A binder for this acyl carrier protein from Bacteroidota has to satisfy a chemically mixed, largely helical surface. Aromatic and aliphatic side chains that favor burial lie beside amides and charges of both signs, which need polar partners once water is displaced.

The target sequence was: MSQTDIYYRIRRILSFNFNVEDHGNLYTASLNNQLGLSPMELNLLLYHIEQSFNIKLKDGLETEVSSLNQLVSYVSHEVNRKNLN

The starting antibody Fv was: VH: QVQLQQSGPEDVKPGASVKISCKASGYSINFYIQNLNWVKQSPGKGLEWLAHITVFPRTAYNPSLKSRATLTVDKSSSTVYLELRSLTSEDSSVYYCARSNLLVDDQKIDYWGQGTTVTVSS VL: DIVMTQTPSSLPVSLGDQASISCRSSQSLLDPTGNNYLEWYLQKPGQSPKLLIYKASNRYSGVPDRFSGSGSGTDFTLKISRVEAEDLGIYYCFQNFQRPETFGAGTKLELK

All structures and outcomes described here were computed, and none was measured in the laboratory. Binder residues are marked HC or LC for the heavy or light chain, and unmarked residues belong to the target. Numbering is sequential along each chain. Each mutant was compared with its parent, the best design up to that point.

The first mutant, with isoleucine in place of HC Gln107 and valine in place of LC Pro32, left predicted binding about the same. In CDR-H3, the glutamine had rested against Phe16 and hydrogen-bonded to Asn17, whereas isoleucine made no lasting contact. In CDR-L1, valine lay against Tyr8 as proline had. The glutamine's contacts therefore seemed dispensable, and neither mutation was kept.

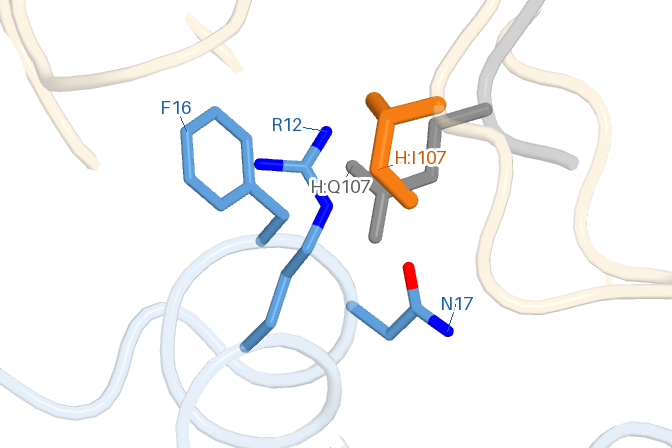
Isoleucine (orange) in place of HC Gln107 (gray), with target residues Arg12, Phe16 and Asn17 in blue. Throughout, dashed lines are the polar contacts of just the one model drawn; the text follows the consensus of the predictions, so the two can differ.

Glutamate in place of LC Thr33 was predicted to strengthen binding. The threonine, in CDR-L1, had touched only Asp5, while the longer glutamate also reached Met1 and formed a salt bridge with Arg9. This charge pairing probably accounted for the gain, and the mutant became the parent.

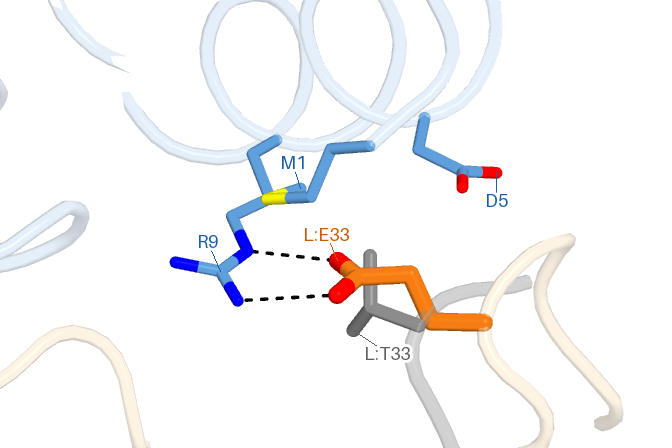
Glutamate in place of LC Thr33, with the target's Met1, Asp5 and Arg9.

With serine in place of HC Thr59 and tyrosine in place of LC Arg99, the modelled interaction became much weaker. The CDR-H2 threonine had only grazed Asn19, but the CDR-L3 arginine had hydrogen-bonded to it and lain against Phe16. Loss of the arginine was thus the likelier cause, although the mutant could not be placed reliably on the target.

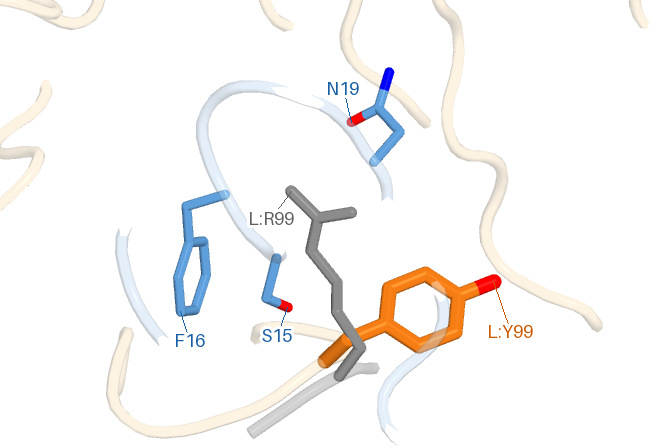
Tyrosine in place of LC Arg99, with the target's Ser15, Phe16 and Asn19.

Asparagine in place of HC Arg58, combined with threonine in place of HC Gln107, was predicted to impair binding severely. The CDR-H2 arginine had formed a salt bridge with Glu41 and a hydrogen bond to the Gly36 backbone. The short, neutral asparagine made neither, meeting Phe18 and the Asn17 backbone in a shifted pose, while threonine exchanged contact with Phe16 for a hydrogen bond to Arg12. The lost charge and reach offered a plausible explanation, though the mutations were not separated.

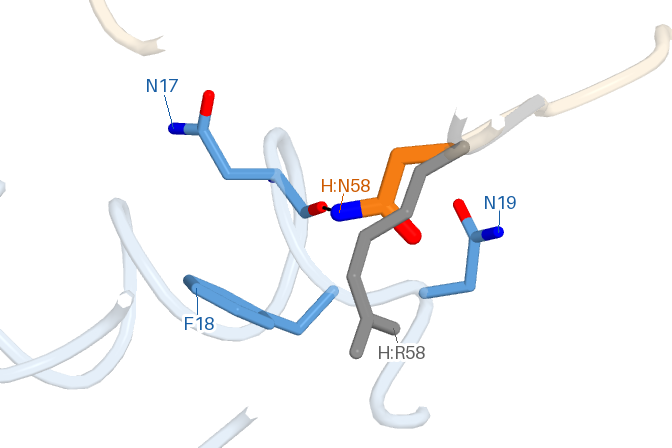
Asparagine in place of HC Arg58, with the parent overlaid on the new pose and the target's Asn17, Phe18 and Asn19 drawn.

Serine in place of HC Val104 and tryptophan in place of LC Tyr37 were together predicted to improve binding. The CDR-H3 valine had lacked a stable contact, but the serine's backbone hydrogen-bonded to Asn17. Tryptophan, like tyrosine, lay against Arg12, perhaps giving the cation a broader aromatic face. HC Asn35, HC His52 and HC Arg58 also gained hydrogen bonds along the stretch from Asn17 to Asn19. Neither mutation could be credited alone, and both were carried forward.

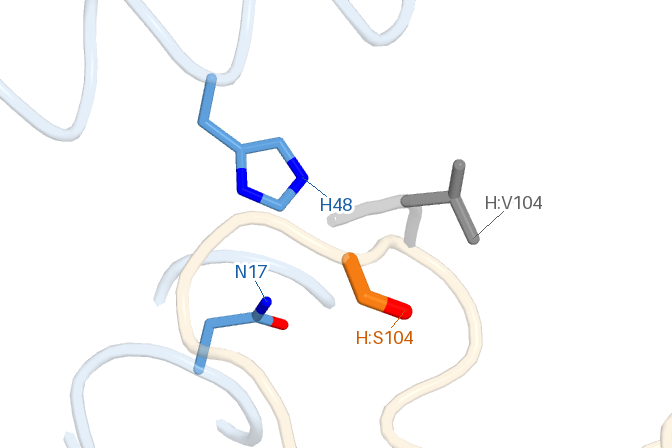
Serine in place of HC Val104, with the target's Asn17 and His48.

A mutant with serine in place of HC Leu103 and aspartate in place of LC Trp37 was predicted to bind far more weakly. The CDR-H3 leucine had nestled against Tyr47 and His48, whereas serine scarcely reached Tyr47. Aspartate formed a salt bridge with Arg12, but the pose shifted, and the hydrogen bonds just gained by HC Asn35, HC His52 and HC Arg58 disappeared. A new charge pair apparently could not offset these combined losses.

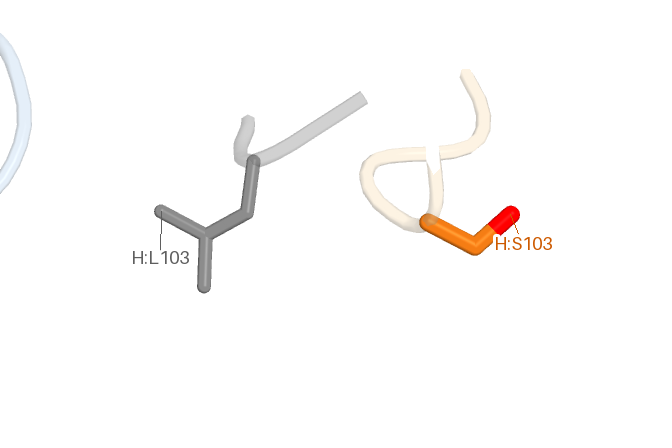
Serine in place of HC Leu103, with the parent overlaid on the new pose and no target residue near enough to draw.

Tyrosine in place of HC Leu103, with isoleucine in place of LC Arg99, made the modelled interaction much weaker. Tyrosine met Gln51 instead of Tyr47 and His48. Isoleucine still touched Phe16, but its hydrocarbon side chain could not reproduce the arginine's hydrogen bonds to Asn19 and the Phe16 backbone. Either the added bulk or the missing polar contacts might have been responsible.

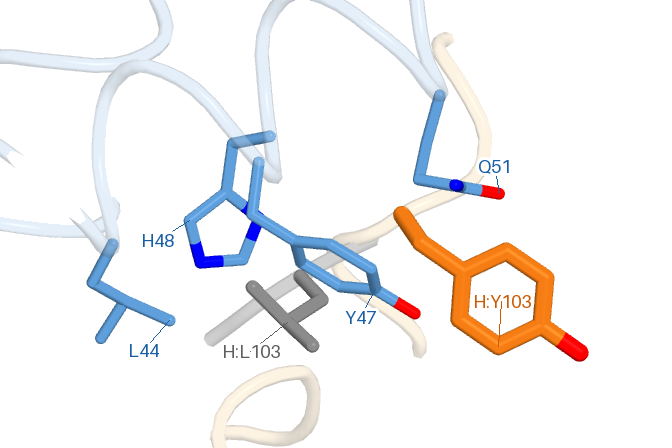
Tyrosine in place of HC Leu103, with the target's Leu44, Tyr47, His48 and Gln51.

Arginine in place of LC Glu33 was predicted to weaken binding sharply. It removed this position's salt bridge and set a positive charge close to Arg9. Although HC Asp105 now paired with Arg9, that did not rescue the mutant, suggesting that charge complementarity at LC position 33 mattered in itself.

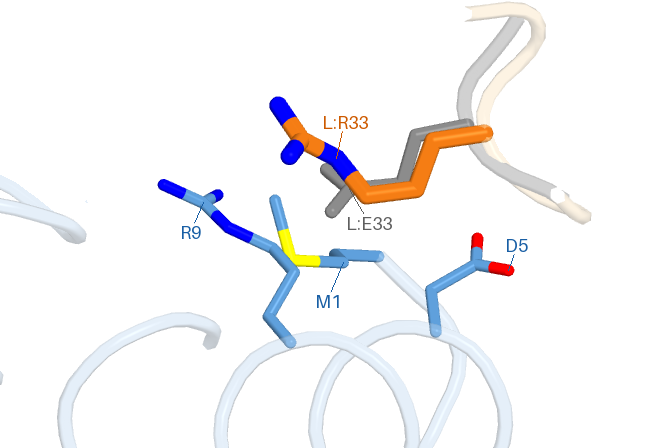
Arginine in place of LC Glu33, with the target's Met1, Asp5 and Arg9.

With asparagine in place of HC Gln107 and arginine in place of LC Pro32, the modelled interaction became stronger. The parent's glutamine had leaned on Phe16 and Asn17, whereas the shorter amide hydrogen-bonded to Arg12 and Asn17. Arginine preserved the contact with Tyr8, reached Thr4 and formed a salt bridge with Asp5. These polar gains seemingly outweighed some lost packing, including that of LC Asp31 against Tyr8. Both mutations were retained, with their separate contributions unresolved.

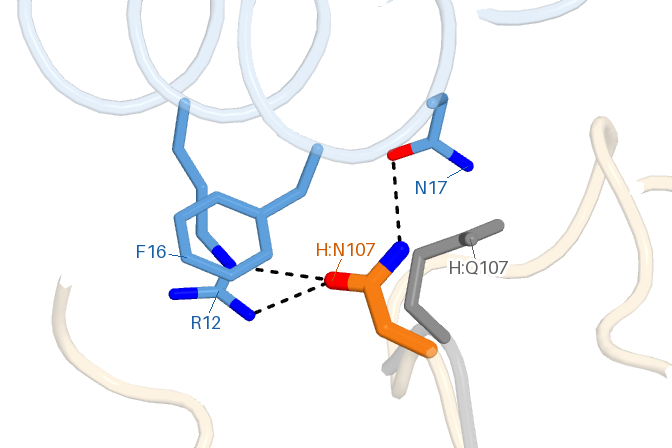
Asparagine in place of HC Gln107, with the target's Arg12, Phe16 and Asn17.

Tyrosine in place of LC Phe97 had little effect on predicted binding. The CDR-L3 phenylalanine had only brushed Arg12 and Phe16. Tyrosine hydrogen-bonded to Arg12 through its backbone, so the added hydroxyl appeared to contribute little, and the parent was kept.

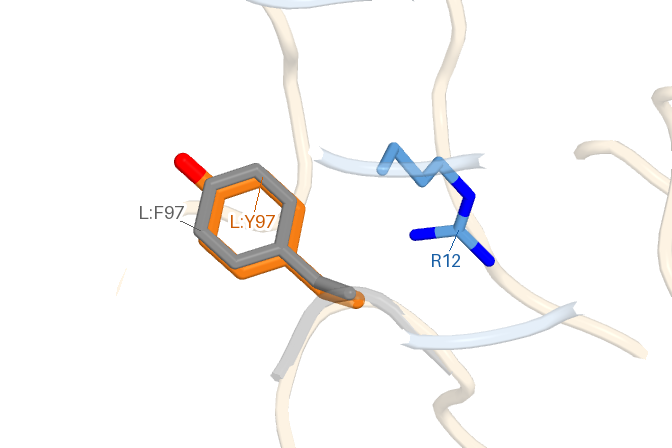
Tyrosine in place of LC Phe97, with the target's Arg12.

Aspartate in place of HC Leu102 left the modelled interaction about as strong as before and was not adopted. The backbone hydrogen bond from this CDR-H3 position to His48 survived, while contacts with Asn17 and Phe18 were lost, as were neighboring bonds to Asn17. New packing of HC Arg58 against Phe18 and HC Asn107 against Phe16 may have compensated.

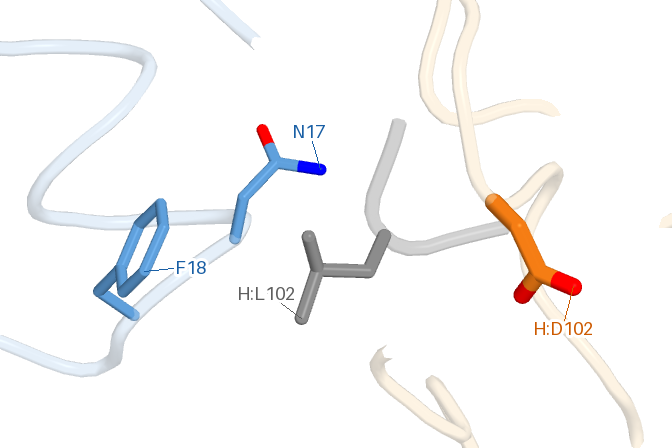
Aspartate in place of HC Leu102, with the target's Asn17 and Phe18.

Tryptophan in place of HC Tyr32 and threonine in place of LC Asn96 made no appreciable difference to predicted binding. The CDR-H1 tyrosine had merely skimmed Met40 and Leu44, and tryptophan found no consistent partner. Threonine preserved the asparagine's hydrogen bond to Arg12, presumably because it came from the binder's backbone. The parent was unchanged.

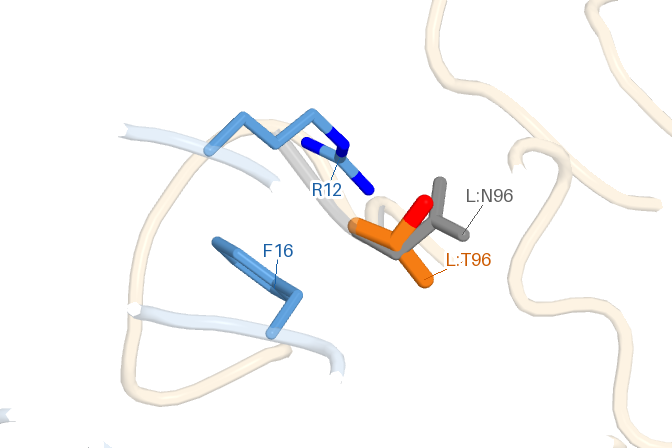
Threonine in place of LC Asn96, with the target's Arg12 and Phe16.

Phenylalanine in place of HC Tyr32, paired with threonine in place of HC Leu103, was predicted to be roughly neutral and was set aside. Neither new residue held a contact with the target, so the leucine's interactions with Tyr47 and His48 were lost at little apparent cost. This hinted that the earlier losses involving HC Leu103 owed more to the accompanying LC mutations.

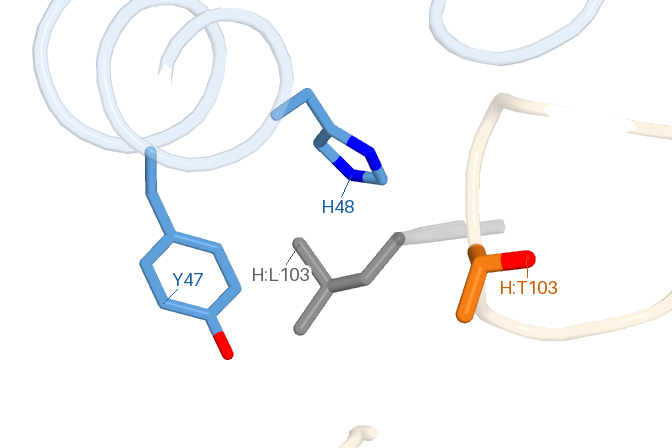
Threonine in place of HC Leu103, with the target's Tyr47 and His48.

With serine in place of HC Asp105, predicted binding stayed near that of the parent, which was retained. The CDR-H3 aspartate had hydrogen-bonded to His48 and Ser52, which serine hardly reached. The contacts did not explain why this loss was tolerated.

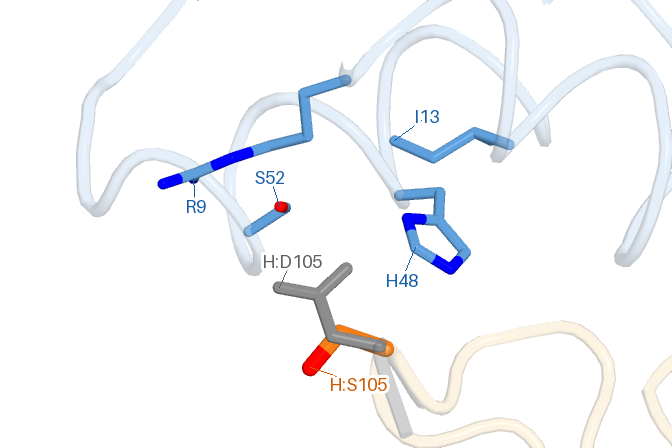
Serine in place of HC Asp105, with the target's Arg9, Ile13, His48 and Ser52.

Tyrosine in place of LC Arg99, now on its own, was predicted to impair binding greatly. The arginine had covered Phe16 and hydrogen-bonded to its backbone and to Asn19, whereas the mutant gave no dependable binding geometry. This isolated the damage to one mutation and suggested that an aromatic ring could not replace the long, flexible hydrogen-bond donor.

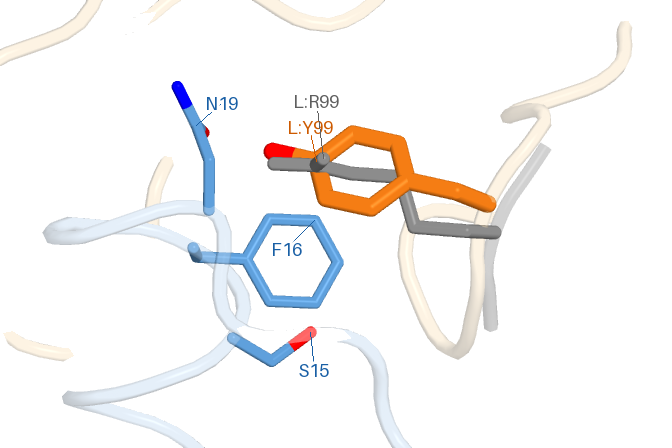
Tyrosine in place of LC Arg99, shown with Ser15, Phe16 and Asn19 of the target.

The best design carried HC Ser104, HC Asn107, LC Arg32, LC Glu33 and LC Trp37. It had a confidently modelled interface and was predicted to bind far more strongly than the starting Fv.

Its sequence was: VH: QVQLQQSGPEDVKPGASVKISCKASGYSINFYIQNLNWVKQSPGKGLEWLAHITVFPRTAYNPSLKSRATLTVDKSSSTVYLELRSLTSEDSSVYYCARSNLLSDDNKIDYWGQGTTVTVSS VL: DIVMTQTPSSLPVSLGDQASISCRSSQSLLDREGNNWLEWYLQKPGQSPKLLIYKASNRYSGVPDRFSGSGSGTDFTLKISRVEAEDLGIYYCFQNFQRPETFGAGTKLELK

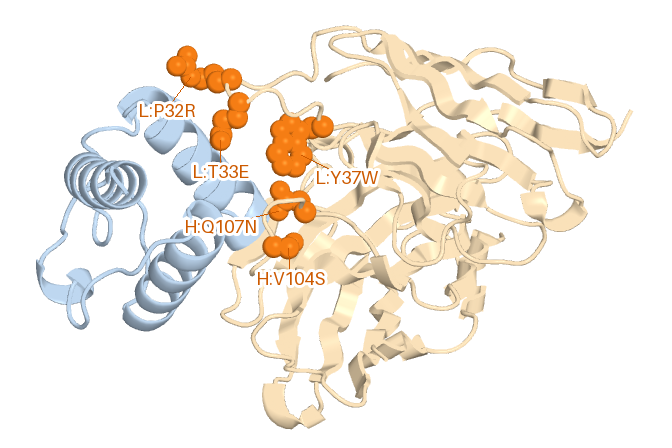
The whole final complex, with the target pale blue, the binder pale orange and side chains that differ from the start as orange spheres.

Overall, the predictions favored a binder that surrounded the stretch from Phe16 to Asn19 with packing and hydrogen bonds while matching the charges on either side. The clearest preferences were for arginine at LC 99, against Phe16 and Asn19, and for an acidic side chain at LC 33, opposite Arg9. Paired mutations gave less direct support for arginine at HC 58 facing Glu41, arginine at LC 32 facing Asp5, a large aromatic at LC 37 against Arg12, and small polar residues at HC 104 and HC 107 near Asn17. HC positions 32, 102 and 105 and LC positions 96 and 97 tolerated the replacements tried, and HC 103 tolerated threonine. The predictions argued against a positive charge beside Arg9, against replacing LC Arg99 with an aromatic or aliphatic residue and, more tentatively, against shortening HC Arg58 or trading the ring at LC 37 for a salt bridge.